Mutations in a nanobody designed against a Thermoflexus hemerythrin-like protein

A lone tryptophan stood among methionines, leucines and charged residues in a helical site on the target, a hemerythrin-like domain-containing protein from Thermoflexus. The binder was a 112-residue nanobody. All structures and binding changes described here were computed, and none was measured at the bench.

Target sequence: MEPNGSLPAIAAALRAEHRLLRQMIARMADWLTEDVPPEALKERGRMLFEALEDHARYEEEELFAHLRKRSPQARRLVEMMELVHEEVRETLRAALGSPDPREDLWTLLQLSQEHFDVEEKEVFPLAEEPSEMRPPQEGSPCLT

Starting nanobody: EVQLVESGGGLVQAGGSLRLSCVASGITYSFQPRAWYRQPPGNERDWVATIPFRKTYYADSVKGRFTVSRDNAKNTLYLQMNSLEPEDTATYYCWDWLYDIWGQGTLVTVSS

Folding the sequences together gives this model.
């Protein structure tokens, strides 16, 4: 499927998905404090992960692939984001293989929230700005 | 109040097709994840299909025969069921992950 418009439009869609995913993370956090059976936690966690993975793949394919070509700084940043995506995948696999998934699921939620914070502050602004050749304005955190 | 209402179930001959609908009201995000489950007579409720944002996921038993989709403008989730088999006989449920709520279910009976 082709991208839906320009990089700023892609970033806007990703920000909207972050708002929903943060709500889902909050809901999962509530379940982790409740008396929910481990198998139900795993099923709910798997579905949260499917949403996270769908989101992450769209980021990698439609945003990161373009940003990595923009500058060495952008390349290093998106490579770090991709490593966090892999860490999230590994954490879910550990949770699904555990008789008590709570600690791994909690780790997954914390990693995902921190990851979203970095993307919103450092990555999405790069997509929302014109090429690096335009004159500097109020500093982009990534360019200053 | 969040509500999910399934429809489209009925009696169909093996090899036939049905399209189920799940209309949501009171949900915050039109793209919020919902899933199809089914409960065969005398058995536990089994996951069938999910569409989180853009990608679709299916239970192995329905891959290639069932298609999940949605219309965000109508807050409606669909399940297109083709090449139906008697073992597809079940009550089909829509589930909303965020609110942890179920619809009332719609019965599908596939006769041989």
């Amino acid at each position: 499927m082709e991208p839906n418009g320009s990089l700023p439009a892609i970033a806007a869609a990703l920000r909207a998905e972050h708002r929903l995913l943060r709500q889902m993370i909050a809901r999962m956090a509530d379940w982790l404090t409740e008396d929910v059976p481990p198998e139900a936690l795993k099923e709910r966690g798997r579905m949260l992960f499917e949403a996270l993975e769908d989101h992450a793949r769209y980021e990698e394919e439609e945003l990161f692939a373009h940003l990595r070509k923009r500058s060495p700084q952008a390349r290093r940043l998106v490579e770090m984001m991709e490593l966090v995506h892999e860490e999230v995948r590994e954490t879910l696999r550990a949770a699904l293989g555990s008789p008590d998934p709570r600690e791994d699921l909690w780790t997954l939620l914390q990693l995902s929230q921190e990851h979203f914070d970095v993307e919103e502050k450092e990555v999405f602004p790069l997509a929302e700005e014109p090429s690096e050749m335009r004159p500097p304005q109020e500093g982009s955190p990534c360019l200053t | 109040e969040v509500q999910l209402v399934e429809s489209g179930g009925g009696l169909v001959q093996a090899g036939g097709s049905l399209r189920l609908s799940c209309v949501a009201s009171g949900i915050t995000y039109s793209f919020q994840p919902r899933a199809w489950y089914r409960q065969p007579p005398g058995n536990e409720r089994d996951w069938v299909a999910t569409i989180p944002f853009r990608k679709t996921y299916y239970a192995d038993s329905v891959k290639g025969r069932f298609t999940v989709s949605r219309d965000n403008a109508k807050n409606t989730l669909y399940l297109q069921m083709n090449s139906l088999e008697p073992e597809d006989t079940a009550t089909y449920y829509c589930w909303d992950w965020l609110y942890d709520i179920w619809g009332q279910g719609t019965l599908v009976t596939v006769s041989s």

Numbering runs sequentially along each chain, without an antibody scheme. Initially, the binder's CDR1 lay over target L20, CDR2 gathered around target D54, and CDR3 reached target M24, M47 and the tryptophan, W31. Each candidate was made from the best design so far, the incumbent, and compared with it.

The first candidate changed F to T at position 31 and F to A at position 53. Put simply, it was predicted to stick far less tightly. In CDR1, F31 had covered target A16 and L20, while F53 in CDR2 had nestled among target E17, L20, L21, A51 and D54. No reliable pose emerged, plausibly because so much nonpolar surface was removed, though neither mutation could be blamed individually.

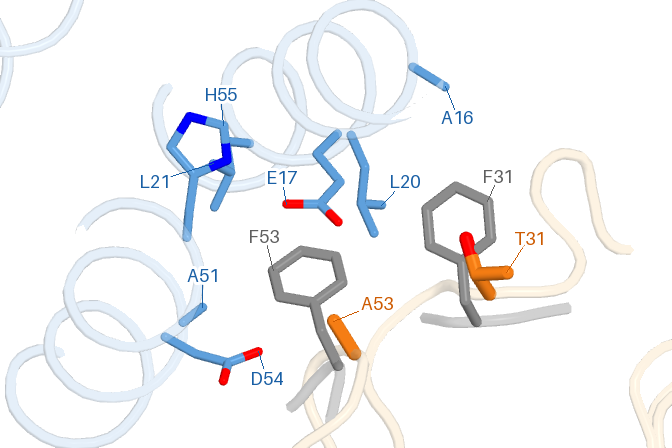
F to T at position 31 and F to A at position 53, with old side chains gray, new ones orange, and target residues including A16, L20 and L21 blue. In every panel, a dashed line is a polar contact in that particular model; the description keeps to bonds found in a majority of the models.

Once L became P at position 98 in CDR3, the predicted interaction was undermined. Proline still touched target Q23 and M24, but binder W97 lost its hydrogen bond to the target R44 backbone, and binder F53 lost contact with target L20. Proline's rigid backbone may have shifted the fit.

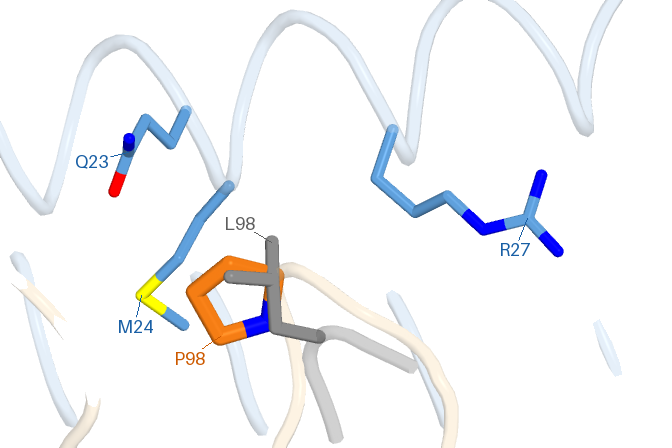
L to P at position 98, beside target Q23, M24 and R27.

Changing P to S at position 52 in CDR2 strengthened predicted binding, and this candidate became the incumbent. Proline had rested against target E50 and A51, whereas serine met A51 and D54 and hydrogen-bonded to the latter. Binder F53 also gained contact with target H55, and binder R54 with target D54. A small hydrogen-bond donor seemed well suited to the nearby carboxylate.

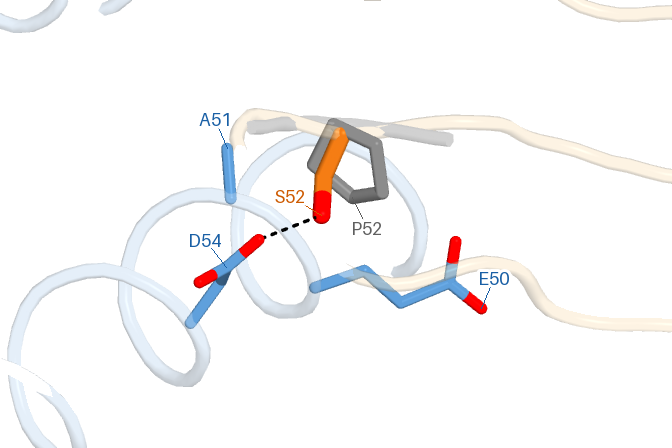
P to S at position 52, with target E50, A51 and D54.

Next came S to F at position 52 with Y to D at position 57, a CDR2 pair that worsened predicted binding. Phenylalanine spread across target M47, E50, A51 and D54 but lacked serine's hydrogen bond. Aspartate gave up tyrosine's contact with target E50 and only grazed target R46. Either loss could have mattered, and a new salt bridge from binder K55 to target E50 did not compensate.

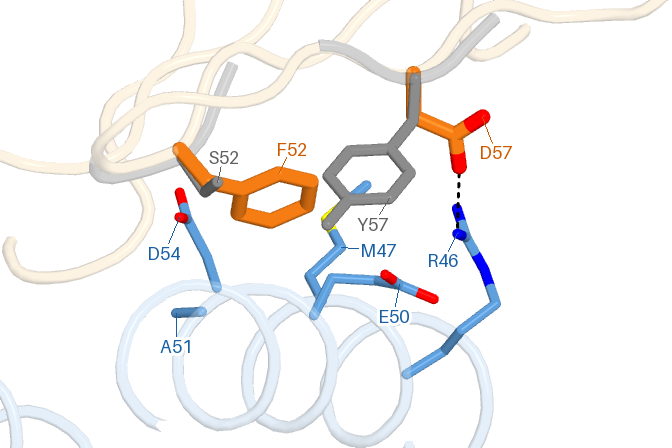
S to F at position 52 and Y to D at position 57, near target R46, E50 and D54.

Relative to the incumbent, S to K at position 52 made the modelled interaction far weaker. Serine's fit against target A51 and D54 gave way to an uncertain pose. Although lysine's charge would seem to complement this acidic patch, its length may have been hard to accommodate.

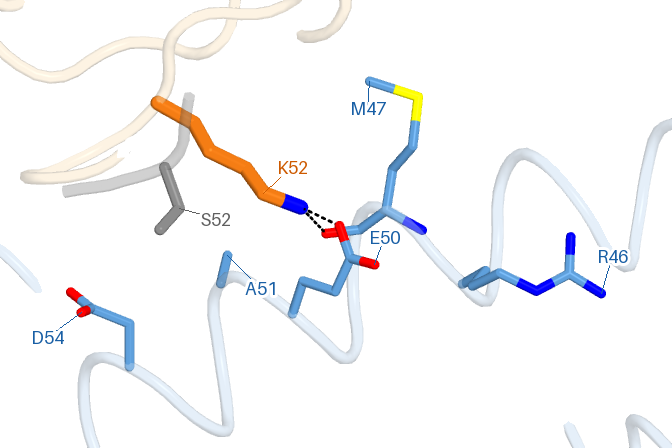
S to K at position 52, near target E50, A51 and D54.

For P to L at position 33 with R to Y at position 54, predicted binding went sharply downward. P33 in CDR1 had touched target M24. R54 in CDR2 had formed salt bridges with target E17 and D54 and leaned on target Y58. The candidate could not be placed reliably. Losing the positive charge was a plausible cause, but the CDR1 mutation may have contributed.

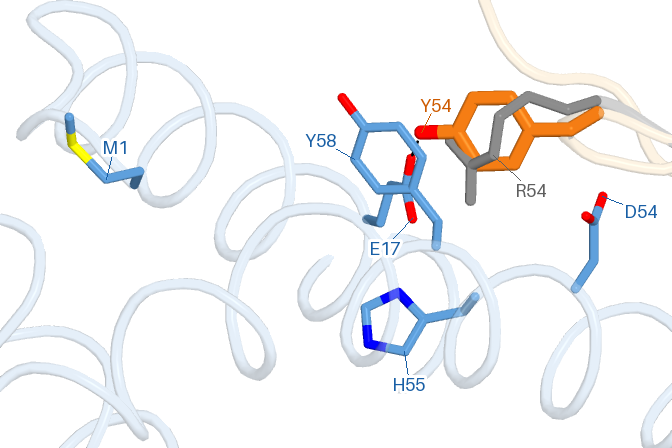
R to Y at position 54, with target E17, D54 and Y58.

With W to D at position 97 in CDR3, the binder was expected to stick far less tightly. Tryptophan had filled a pocket lined by target M24, R27, M28, W31, R44, M47 and L48. Aspartate yielded no dependable pose, probably because a small, charged group is costly to bury among largely nonpolar side chains.

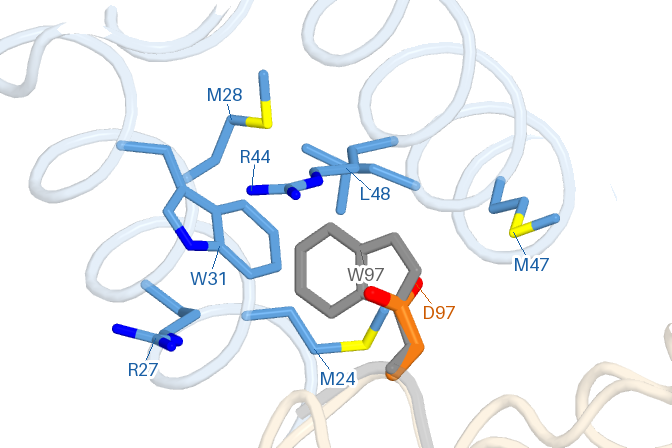
W to D at position 97, overlaid on the earlier design's pose among target M24, W31, M47 and L48.

Once R was changed to I at position 54, the modelled interaction was severely undermined, and the binder's placement became uncertain. Isoleucine could not replace arginine's salt bridges to target E17 and D54. Made alone, this mutation suggested that the acidic patch needed a positively charged partner here.

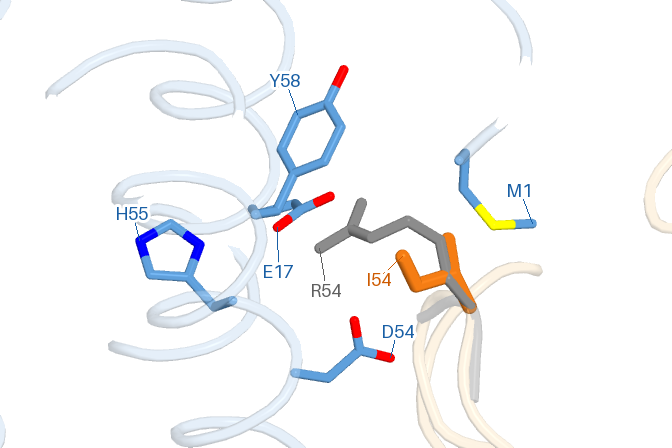
R to I at position 54, overlaid on the earlier design's pose beside target E17, D54 and Y58.

Changing F to W at position 53 greatly weakened predicted binding. Phenylalanine had sat among target E17, L20, L21, A51, D54 and H55, but no convincing arrangement emerged with tryptophan. Aromatic character alone was apparently insufficient, and the larger ring may not have fitted.

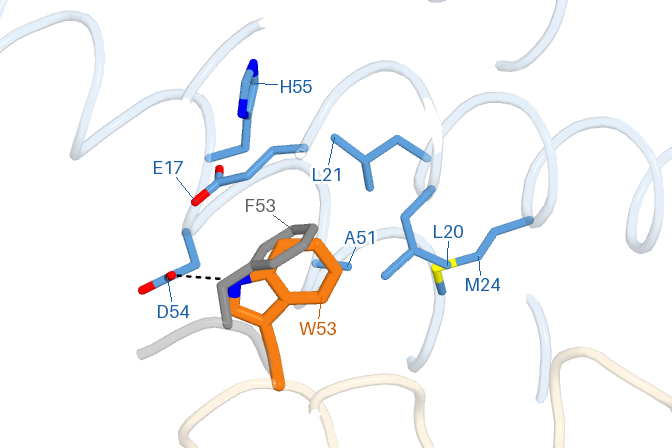
F to W at position 53, among target L20, L21, A51 and H55.

Then came W to F at position 97, which improved predicted binding and was carried forward. Phenylalanine gave up contact with target M28 and the hydrogen bond to the target R44 backbone, but held the rest of the pocket. Meanwhile, target W31 gained packing from binder W95 and a hydrogen bond from binder D100. The smaller ring may have let CDR3 settle more closely.

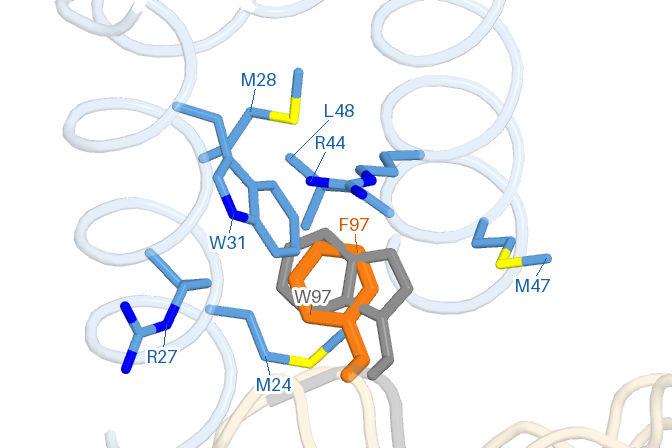
W to F at position 97, among target M24, M28, W31 and M47.

Relative to the new incumbent, F to P at position 31 with L to F at position 98 made the predicted interaction far weaker. Proline kept target L20 but lost A16. Phenylalanine kept target Q23 but lost M24 and a backbone hydrogen bond to R27. Elsewhere, losses included binder Y29's hydrogen bond to target Q23, and gains included a salt bridge from binder D100 to target R27. Both loops seemed less well seated, though the mutations' effects could not be separated.

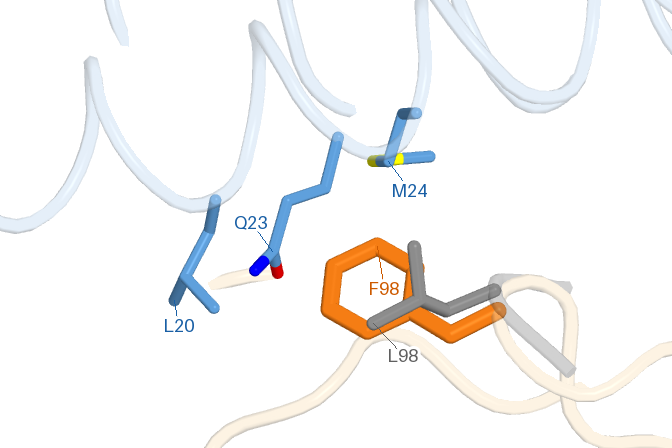
L to F at position 98, beside target L20, Q23 and M24.

For F to E at position 97, predicted binding moved downward. Glutamate touched target M24 and M47 and hydrogen-bonded to the L48 backbone, but lost the ring's packing against R27, W31, R44 and L48. Binder D100 traded its hydrogen bond to target W31 for a salt bridge with target R27. Again, an acid seemed a poor match for this pocket.

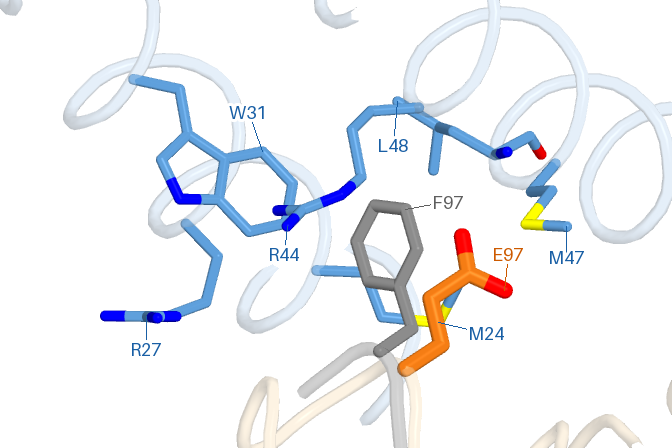
F to E at position 97, with target M24, W31, M47 and L48.

Changing F to R at position 31 and R to K at position 54 gave a binder expected to stick far less tightly. With no trustworthy pose, it was unclear what replaced F31's packing or R54's salt bridges. Lysine kept the charge but lacked arginine's reach and forked hydrogen-bonding group. Equally, putting a charge beside target L20 could have caused the decline.

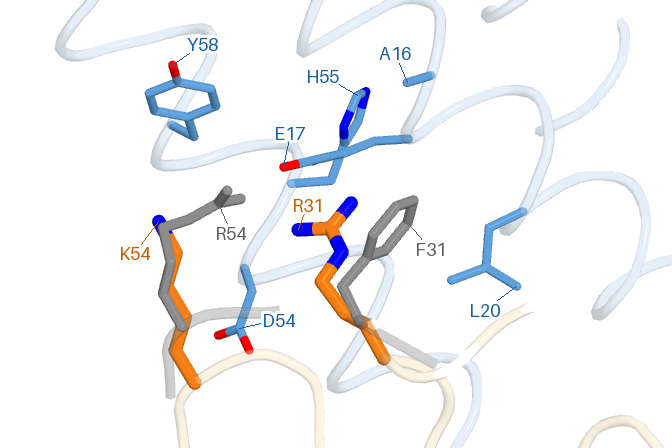
F to R at position 31 and R to K at position 54, near target E17, L20 and D54.

Once K to N at position 55 and Y to N at position 57 were made in CDR2, the predicted interaction was strengthened, and both entered the incumbent. N55 kept lysine's packing and backbone hydrogen bond with target D54, while N57 touched target E50 as tyrosine had. The contacts did not explain the gain.

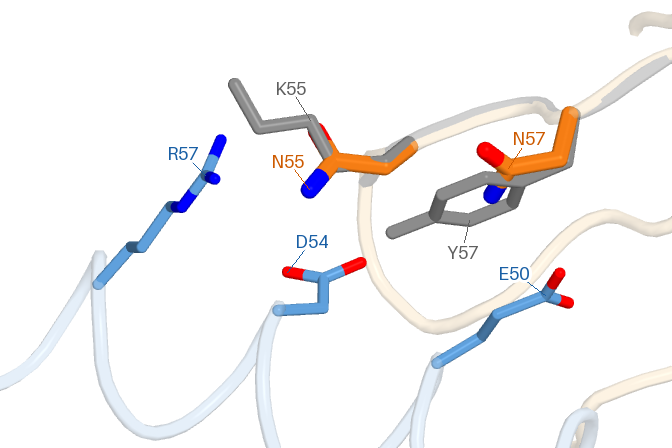
K to N at position 55 and Y to N at position 57, with target E50, D54 and R57.

Changing F to M at position 31 left predicted binding about the same, and the incumbent stayed. Phenylalanine had lain against target A16, E17 and L20, whereas methionine only brushed L20. The ring's packing therefore seemed dispensable, at least with a flexible, nonpolar replacement.

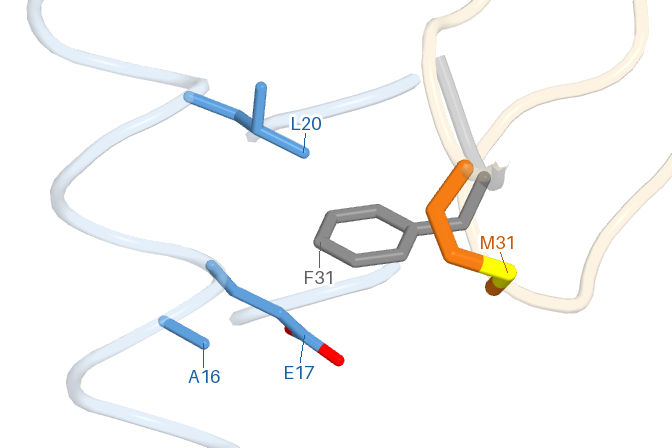
F to M at position 31, beside target A16, E17 and L20.

The best design overall carried P to S at position 52, K to N at position 55, Y to N at position 57 and W to F at position 97. It was predicted to bind far better than the start, with a confidently modelled interface.

Final nanobody: EVQLVESGGGLVQAGGSLRLSCVASGITYSFQPRAWYRQPPGNERDWVATISFRNTNYADSVKGRFTVSRDNAKNTLYLQMNSLEPEDTATYYCWDFLYDIWGQGTLVTVSS

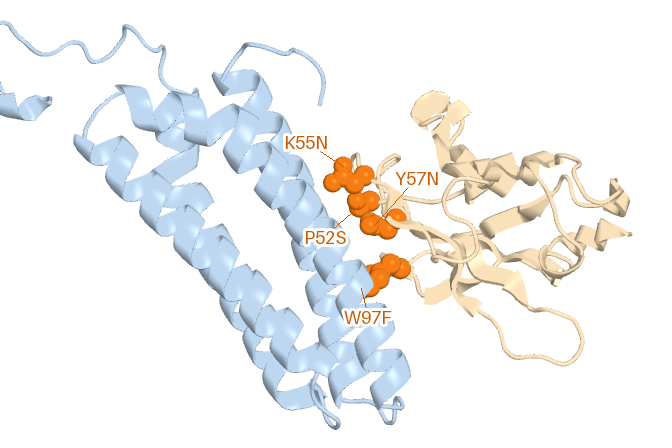
The final complex, with the target pale blue, the binder pale orange and side chains that differ from the start as orange spheres.

The predictions favored a binder anchored by phenylalanines at positions 53 and 97, the former against target L20 and L21, the latter among target M24, W31, M47 and L48. At the acidic patch, they favored arginine at position 54 to bridge target E17 and D54, supported by a small hydrogen-bond donor, serine, at position 52. Asparagines at positions 55 and 57 were favored as a pair, leucine remained the preferred residue at position 98, and position 31 accepted phenylalanine or methionine. The predictions argued against acids at position 97, tryptophan at 53, large side chains at 52, uncharged replacements at 54 and proline at 98.